# Substitutions in a minibinder against aspartate 1-decarboxylase

This site on aspartate 1-decarboxylase mixes acidic and basic side chains with exposed backbone and a few small hydrophobic patches. Water already satisfies its polar groups, so a binder has to pay for each one it covers with a suitable partner. All structures and binding outcomes here are computed, and none is measured.

Target sequence: MLRTMMHAKLHRGRVTETRLDYVGSITIDRQLLEEAGILENERVQVLNLMTGERMETYTIAGEPGSGVIGINGAAARRFQVGDQVIIIAYGLFDEEEARRLRPRVLILDDENRVVRRVETGAPAVAPMGTDETGRPAPARPVDRAGSIAET

Starting binder, 92 residues: GLTEAEKVKYKRQARIKVAKILRANDKARIKDGGGGIQGYFEDIKFDGNIVTVYVQVAEAKDKDIDAPYDPAKDMTYKFEIVNGKLKLLSIN

Each mutant is made from the best design so far and compared with it. Substitutions are always in the binder, and they carry forward only where stated.

1. L22H/I65Q changes Leu22 in the first helix, which rests on target Val81, and loop residue Ile65, which lies against target Arg77. Carrying both, the binder is predicted to attach less firmly. His22 still meets Val81, and Gln65 keeps its backbone hydrogen bond to Arg77 while adding a bond to target Arg78, but binder Phe41 loses its packing. A polar ring may suit valine poorly, though neither substitution is tested alone.

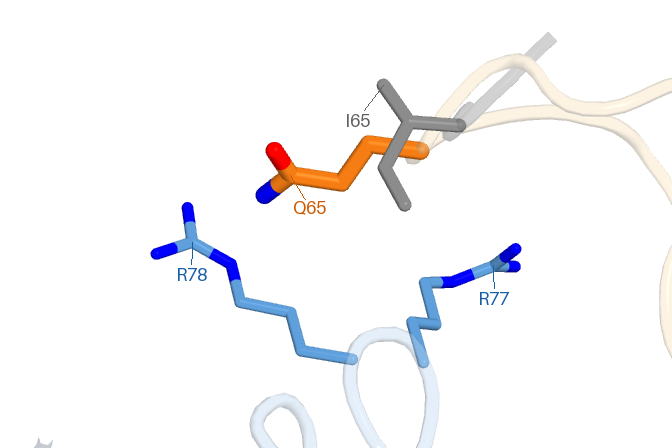
I65Q beside target Arg77 and Arg78, with the old side chain in gray, the new one in orange and target residues in blue. Throughout, dashed lines are the polar contacts of just the one model drawn; only those that persist from model to model count as bonds in the text.

2. V8T replaces a first-helix valine that sits against target Gly65. Its predicted binding is judged about equivalent to that of the best design so far. Thr8 makes the same contact, probably because threonine has nearly the shape of valine.

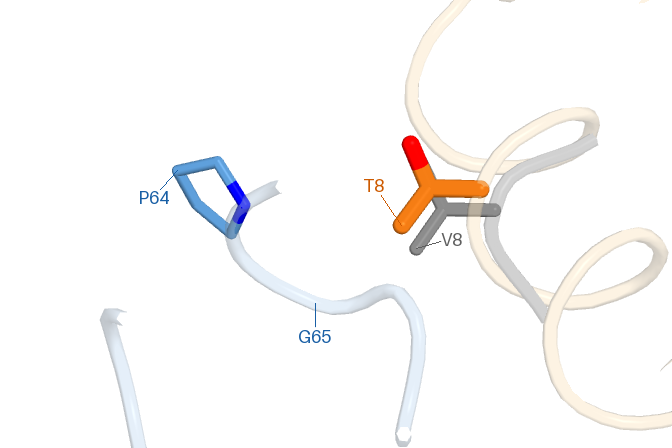
V8T with target Pro64 and Gly65.

3. Consider I37N in the first strand, where isoleucine only grazes target Gln80. It tends to leave predicted binding alone. Asn37 just brushes target Gln80 and Val81, suggesting that this side chain contributes little.

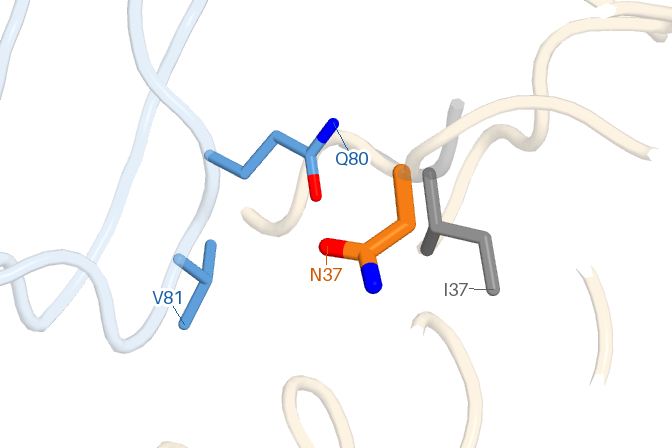
I37N near target Gln80 and Val81.

4. I16F alters a first-helix isoleucine that contacts target Arg14 and Glu111. Modeling suggests a large gain in affinity, and the substitution is carried forward. Phe16 leaves Arg14 and spreads across target Thr16, Gly67, Glu111 and Asn112. The broad, flat ring probably covers this patch better than a branched side chain, since even polar residues offer carbon and backbone surface for packing.

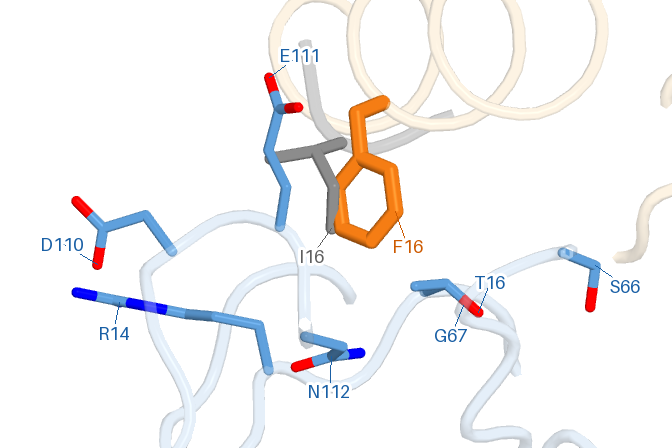
I16F among target Arg14, Thr16, Gly67, Glu111 and Asn112.

5. F16P/Q38M replaces that ring along with first-strand Gln38, which hydrogen bonds to target Thr18 and the backbone of target Ala76 and Phe79. With this pair, the binder is expected to attach far less firmly. No reliable bound arrangement emerges. Proline may distort the helix as well as remove the ring, and methionine cannot reproduce the amide's bonds, but these effects cannot be separated.

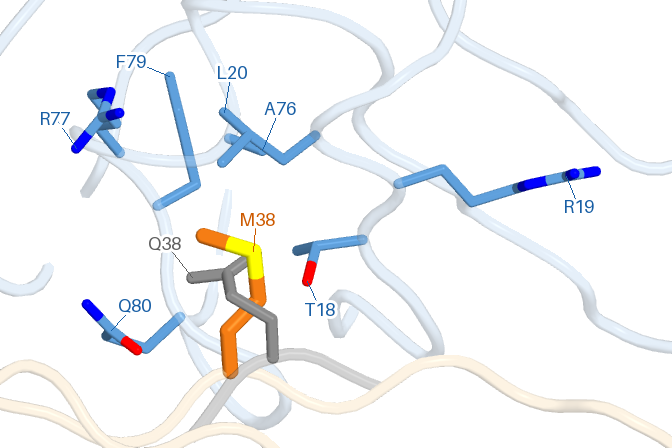
Q38M with target Thr18, Leu20, Ala76 and Phe79.

6. R15Q changes a first-helix arginine that forms a salt bridge with target Glu17 and lies along target Thr16, Ser66 and Val68. Against the best design so far, its computed binding is judged far worse. Gln15 retains the Thr16 contact and a bond to the Ser66 backbone, but the salt bridge goes, as do those from binder Lys11 to target Glu63 and binder Arg12 to target Asp29. Both charge and reach appear to matter.

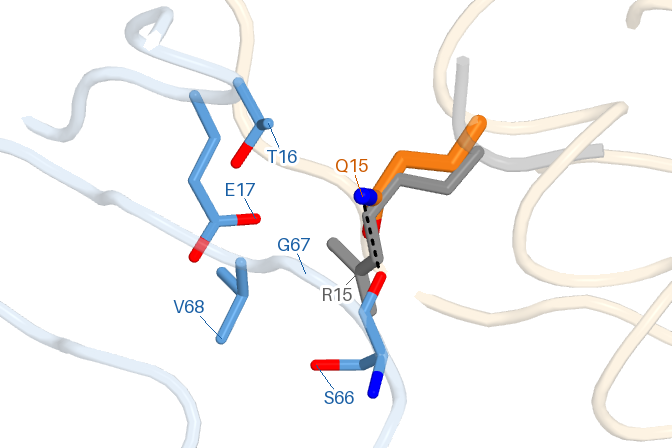
R15Q beside target Thr16, Glu17, Ser66 and Val68.

7. Take I65P, at the loop isoleucine that touches target Arg77 and bonds to it through the backbone. Predicted binding stays about the same. Pro65 makes only glancing contact with target Arg77 and Arg78, so the original interactions seem dispensable.

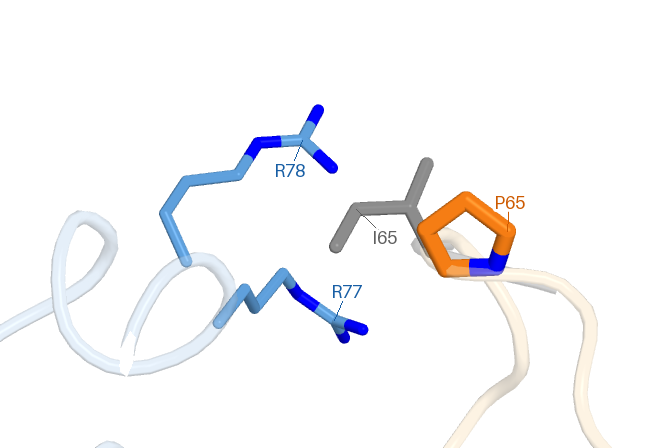
I65P next to target Arg77 and Arg78.

8. R12K/D66L changes first-helix Arg12, which pairs with target Asp29 and bonds to the target backbone at Gly65, Glu111 and Asn112, and loop residue Asp66, which scarcely reaches target Arg77. Modeling suggests a large loss of affinity. The binder cannot be placed with confidence. Lysine's inability to match arginine's spread of hydrogen bond donors is a plausible cause, although D66L may contribute.

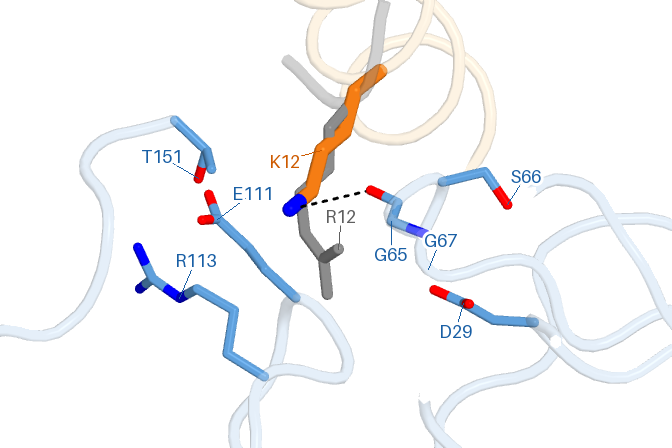
R12K among target Asp29, Gly65, Glu111 and Arg113.

9. Q38W replaces the strand glutamine that bonds to target Thr18, Ala76 and Phe79. Carrying it, the binder is predicted to hold less firmly. Trp38 leans on target Thr18 and Leu20 with none of those hydrogen bonds, which suggests that bulk cannot make up for a well-placed amide.

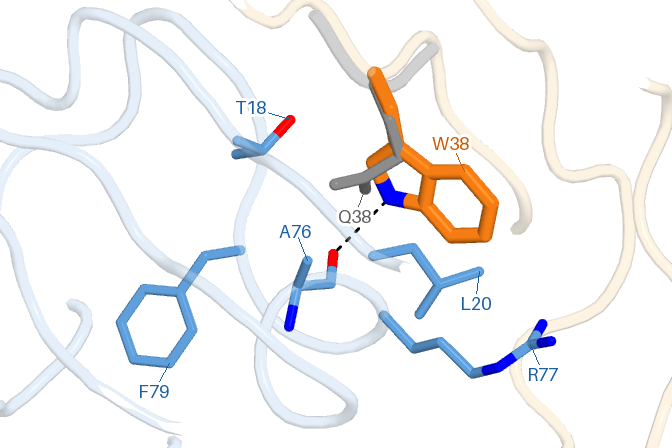
Q38W with target Thr18, Leu20, Ala76 and Phe79, the old binder laid onto the new pose.

10. Y40D changes a first-strand tyrosine that lies over target Glu17 and Arg19 and hydrogen bonds to the latter. The mutant's predicted binding is judged far worse. Asp40 gains a salt bridge to Arg19 but loses the Glu17 contact, and packing elsewhere thins. Losing the ring and bringing a negative charge near Glu17 probably outweigh the new ion pair.

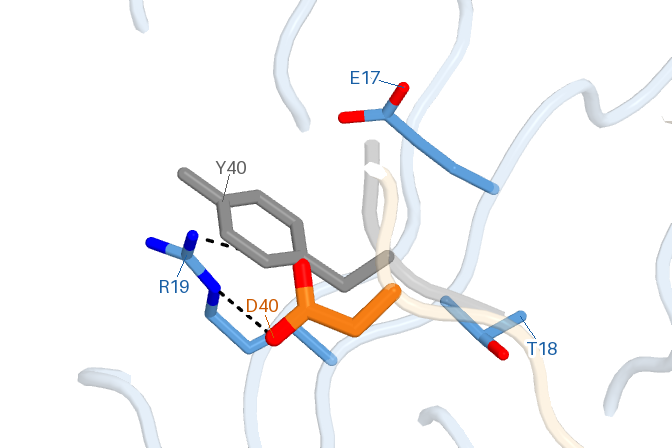
Y40D beside target Glu17, Thr18 and Arg19.

11. Consider R23Y in the first helix, where arginine pairs with target Asp83, touches target Gly82 and bonds to the backbone of target Val81. It tends to worsen predicted binding. Tyr23 keeps only the Gly82 contact. Binder Arg29 takes over the pairing with Asp83, while binder Arg15 loses its hold on target Ser66. These mixed changes point to no single cause.

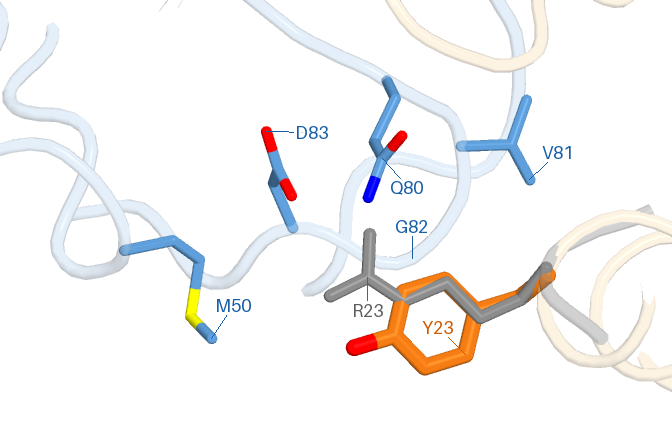
R23Y near target Val81, Gly82 and Asp83.

12. R23E/F41I reverses the charge of the same arginine and replaces first-strand Phe41, which touches target Glu17. Modeling suggests that the binder gains affinity, and both substitutions are kept. Glu23 rests on target Val81 and Gly82, while Ile41 hardly meets the target. The contacts do not explain the gain, and neither substitution can be credited alone.

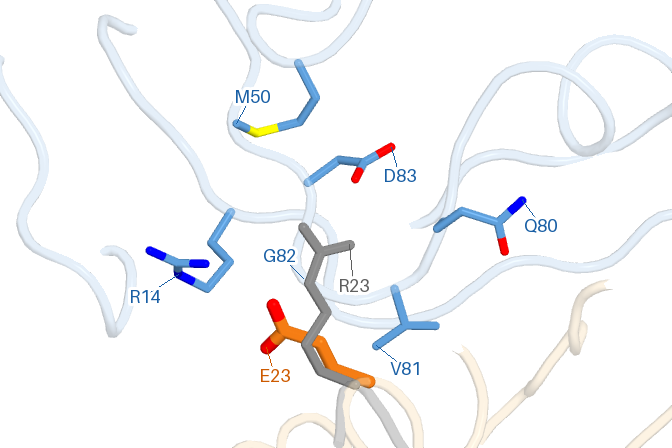
R23E with target Arg14, Val81, Gly82 and Asp83.

13. F16K/G36N replaces the ring covering target Thr16, Gly67, Glu111 and Asn112, plus a loop glycine at the fringe of target Gln80. With both, the binder is expected to attach less firmly. Lys16 contacts only Glu111, forming a salt bridge, and Asn36 hydrogen bonds to Gln80. The new polar contacts may not repay the lost aromatic packing, though removing the glycine could also cost something.

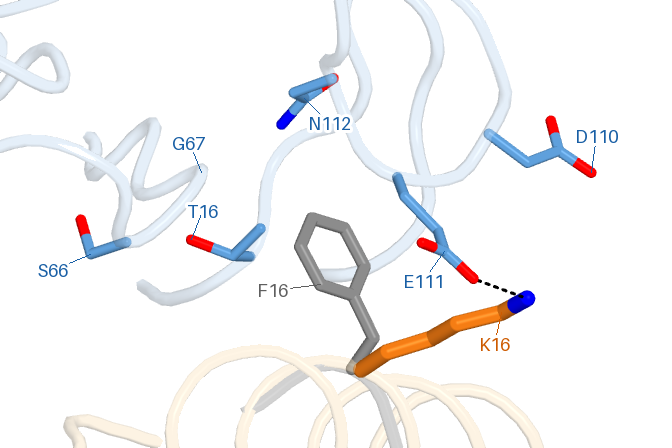
F16K among target Thr16, Gly67, Glu111 and Asn112.

14. G39K adds a side chain to the first-strand glycine that pairs, backbone to backbone, with target Thr18. Its computed binding is judged far worse than that of the best design so far. Lys39 keeps the pairing and also touches target Val81, so the contacts leave the loss unexplained. Crowding or backbone strain is possible.

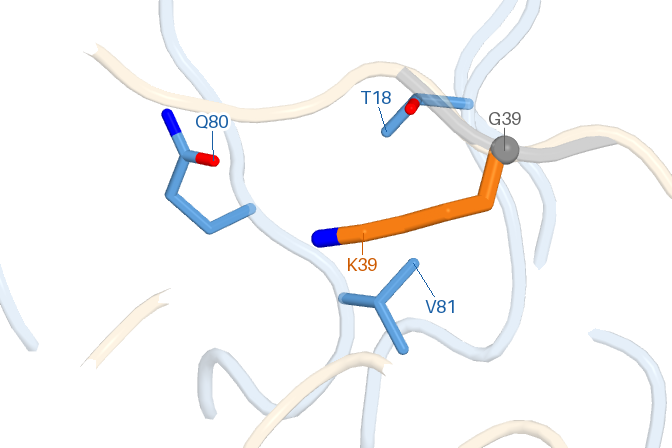
G39K beside target Thr18, Gln80 and Val81.

15. Take D26Y, at a first-helix aspartate lying against target Gln80. It improves predicted binding and is carried forward. Tyr26 rests on the same glutamine, which now also hydrogen bonds to the backbone of binder Ile37. The ring may give Gln80 a broader surface and steady it for that bond.

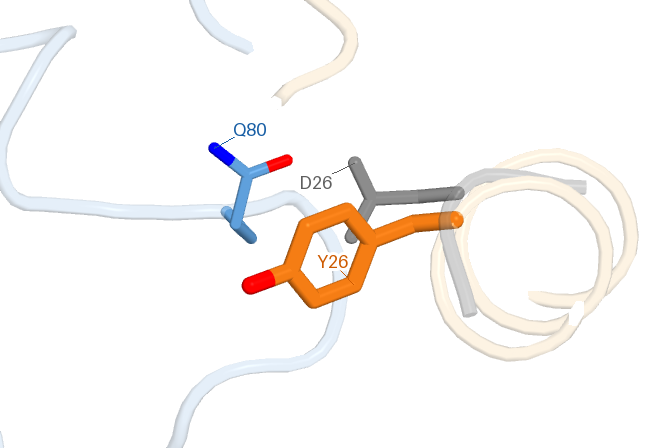
D26Y with target Gln80.

16. Y40W replaces the strand tyrosine spanning target Glu17 and Arg19. Modeling suggests that the binder roughly retains its affinity, so tyrosine stays. Trp40 covers both residues without the hydrogen bond to Arg19, while binder Gln38 rearranges its contacts. An aromatic face seems to matter more here than the hydroxyl.

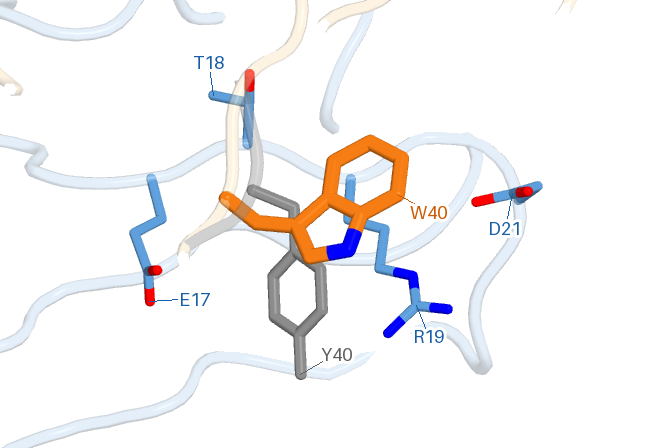
Y40W near target Glu17, Thr18, Arg19 and Asp21.

17. R12Q/Y40G removes that tyrosine together with the helix arginine that links target Asp29 to the nearby target backbone. The mutant's predicted binding is judged worse. Gln12 bonds to target Arg113 and the backbone of target Glu111 but lacks the salt bridge, and Gly40 makes almost no contact. Either loss could be responsible. The drop is milder than with Y40D, hinting that aspartate carries a penalty of its own, although the backgrounds differ.

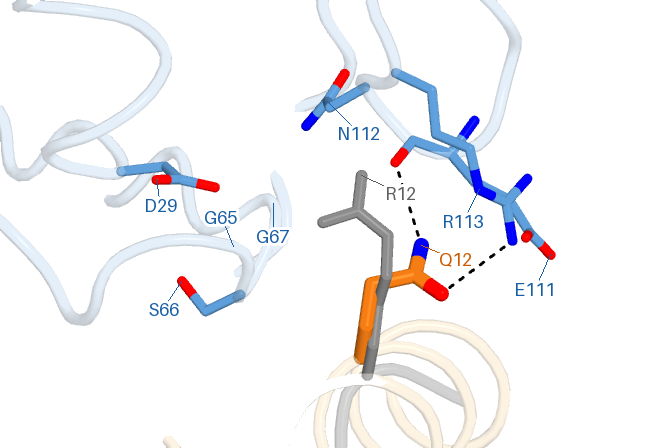
R12Q among target Asp29, Ser66, Glu111 and Arg113.

The best design overall is mutant 15, which carries I16F/R23E/D26Y/F41I. It is predicted to bind far better than the start, with a confidently modeled interface.

Final sequence: GLTEAEKVKYKRQARFKVAKILEANYKARIKDGGGGIQGYIEDIKFDGNIVTVYVQVAEAKDKDIDAPYDPAKDMTYKFEIVNGKLKLLSIN

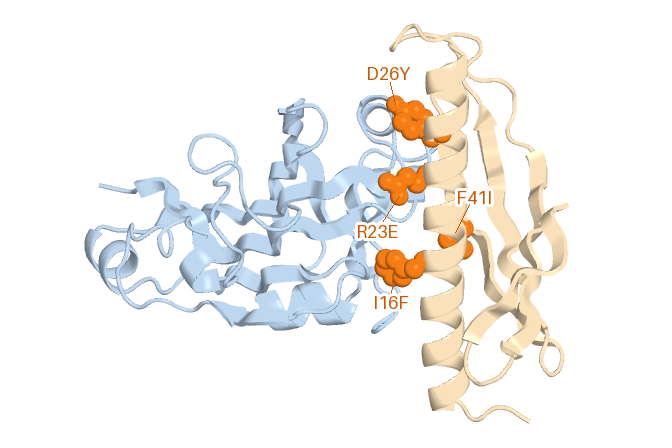
The whole final complex, with the target in pale blue, the binder in pale orange and the side chains of I16F/R23E/D26Y/F41I as orange spheres.

On the binder's first helix, the predictions favor arginines at positions 12 and 15, which reach target Asp29 and Glu17 and engage the neighboring loops. They also favor aromatic rings at 16, over target Thr16 and Gly67, and at 26, against target Gln80. Binder Glu23 pairs with target Arg14 in the final model, but its benefit is seen only together with Ile41.

On the binder's first strand, they favor a hydrogen-bonding glutamine at 38, glycine at 39 for the close approach to target Thr18, and an aromatic residue at 40. Binder positions 8, 37 and 65 tolerate the single substitutions tried. The predictions argue against shortening the two arginines, adding bulk at 38 or 39, or trading the rings at 16 and 40 for charged side chains, even when a new salt bridge results.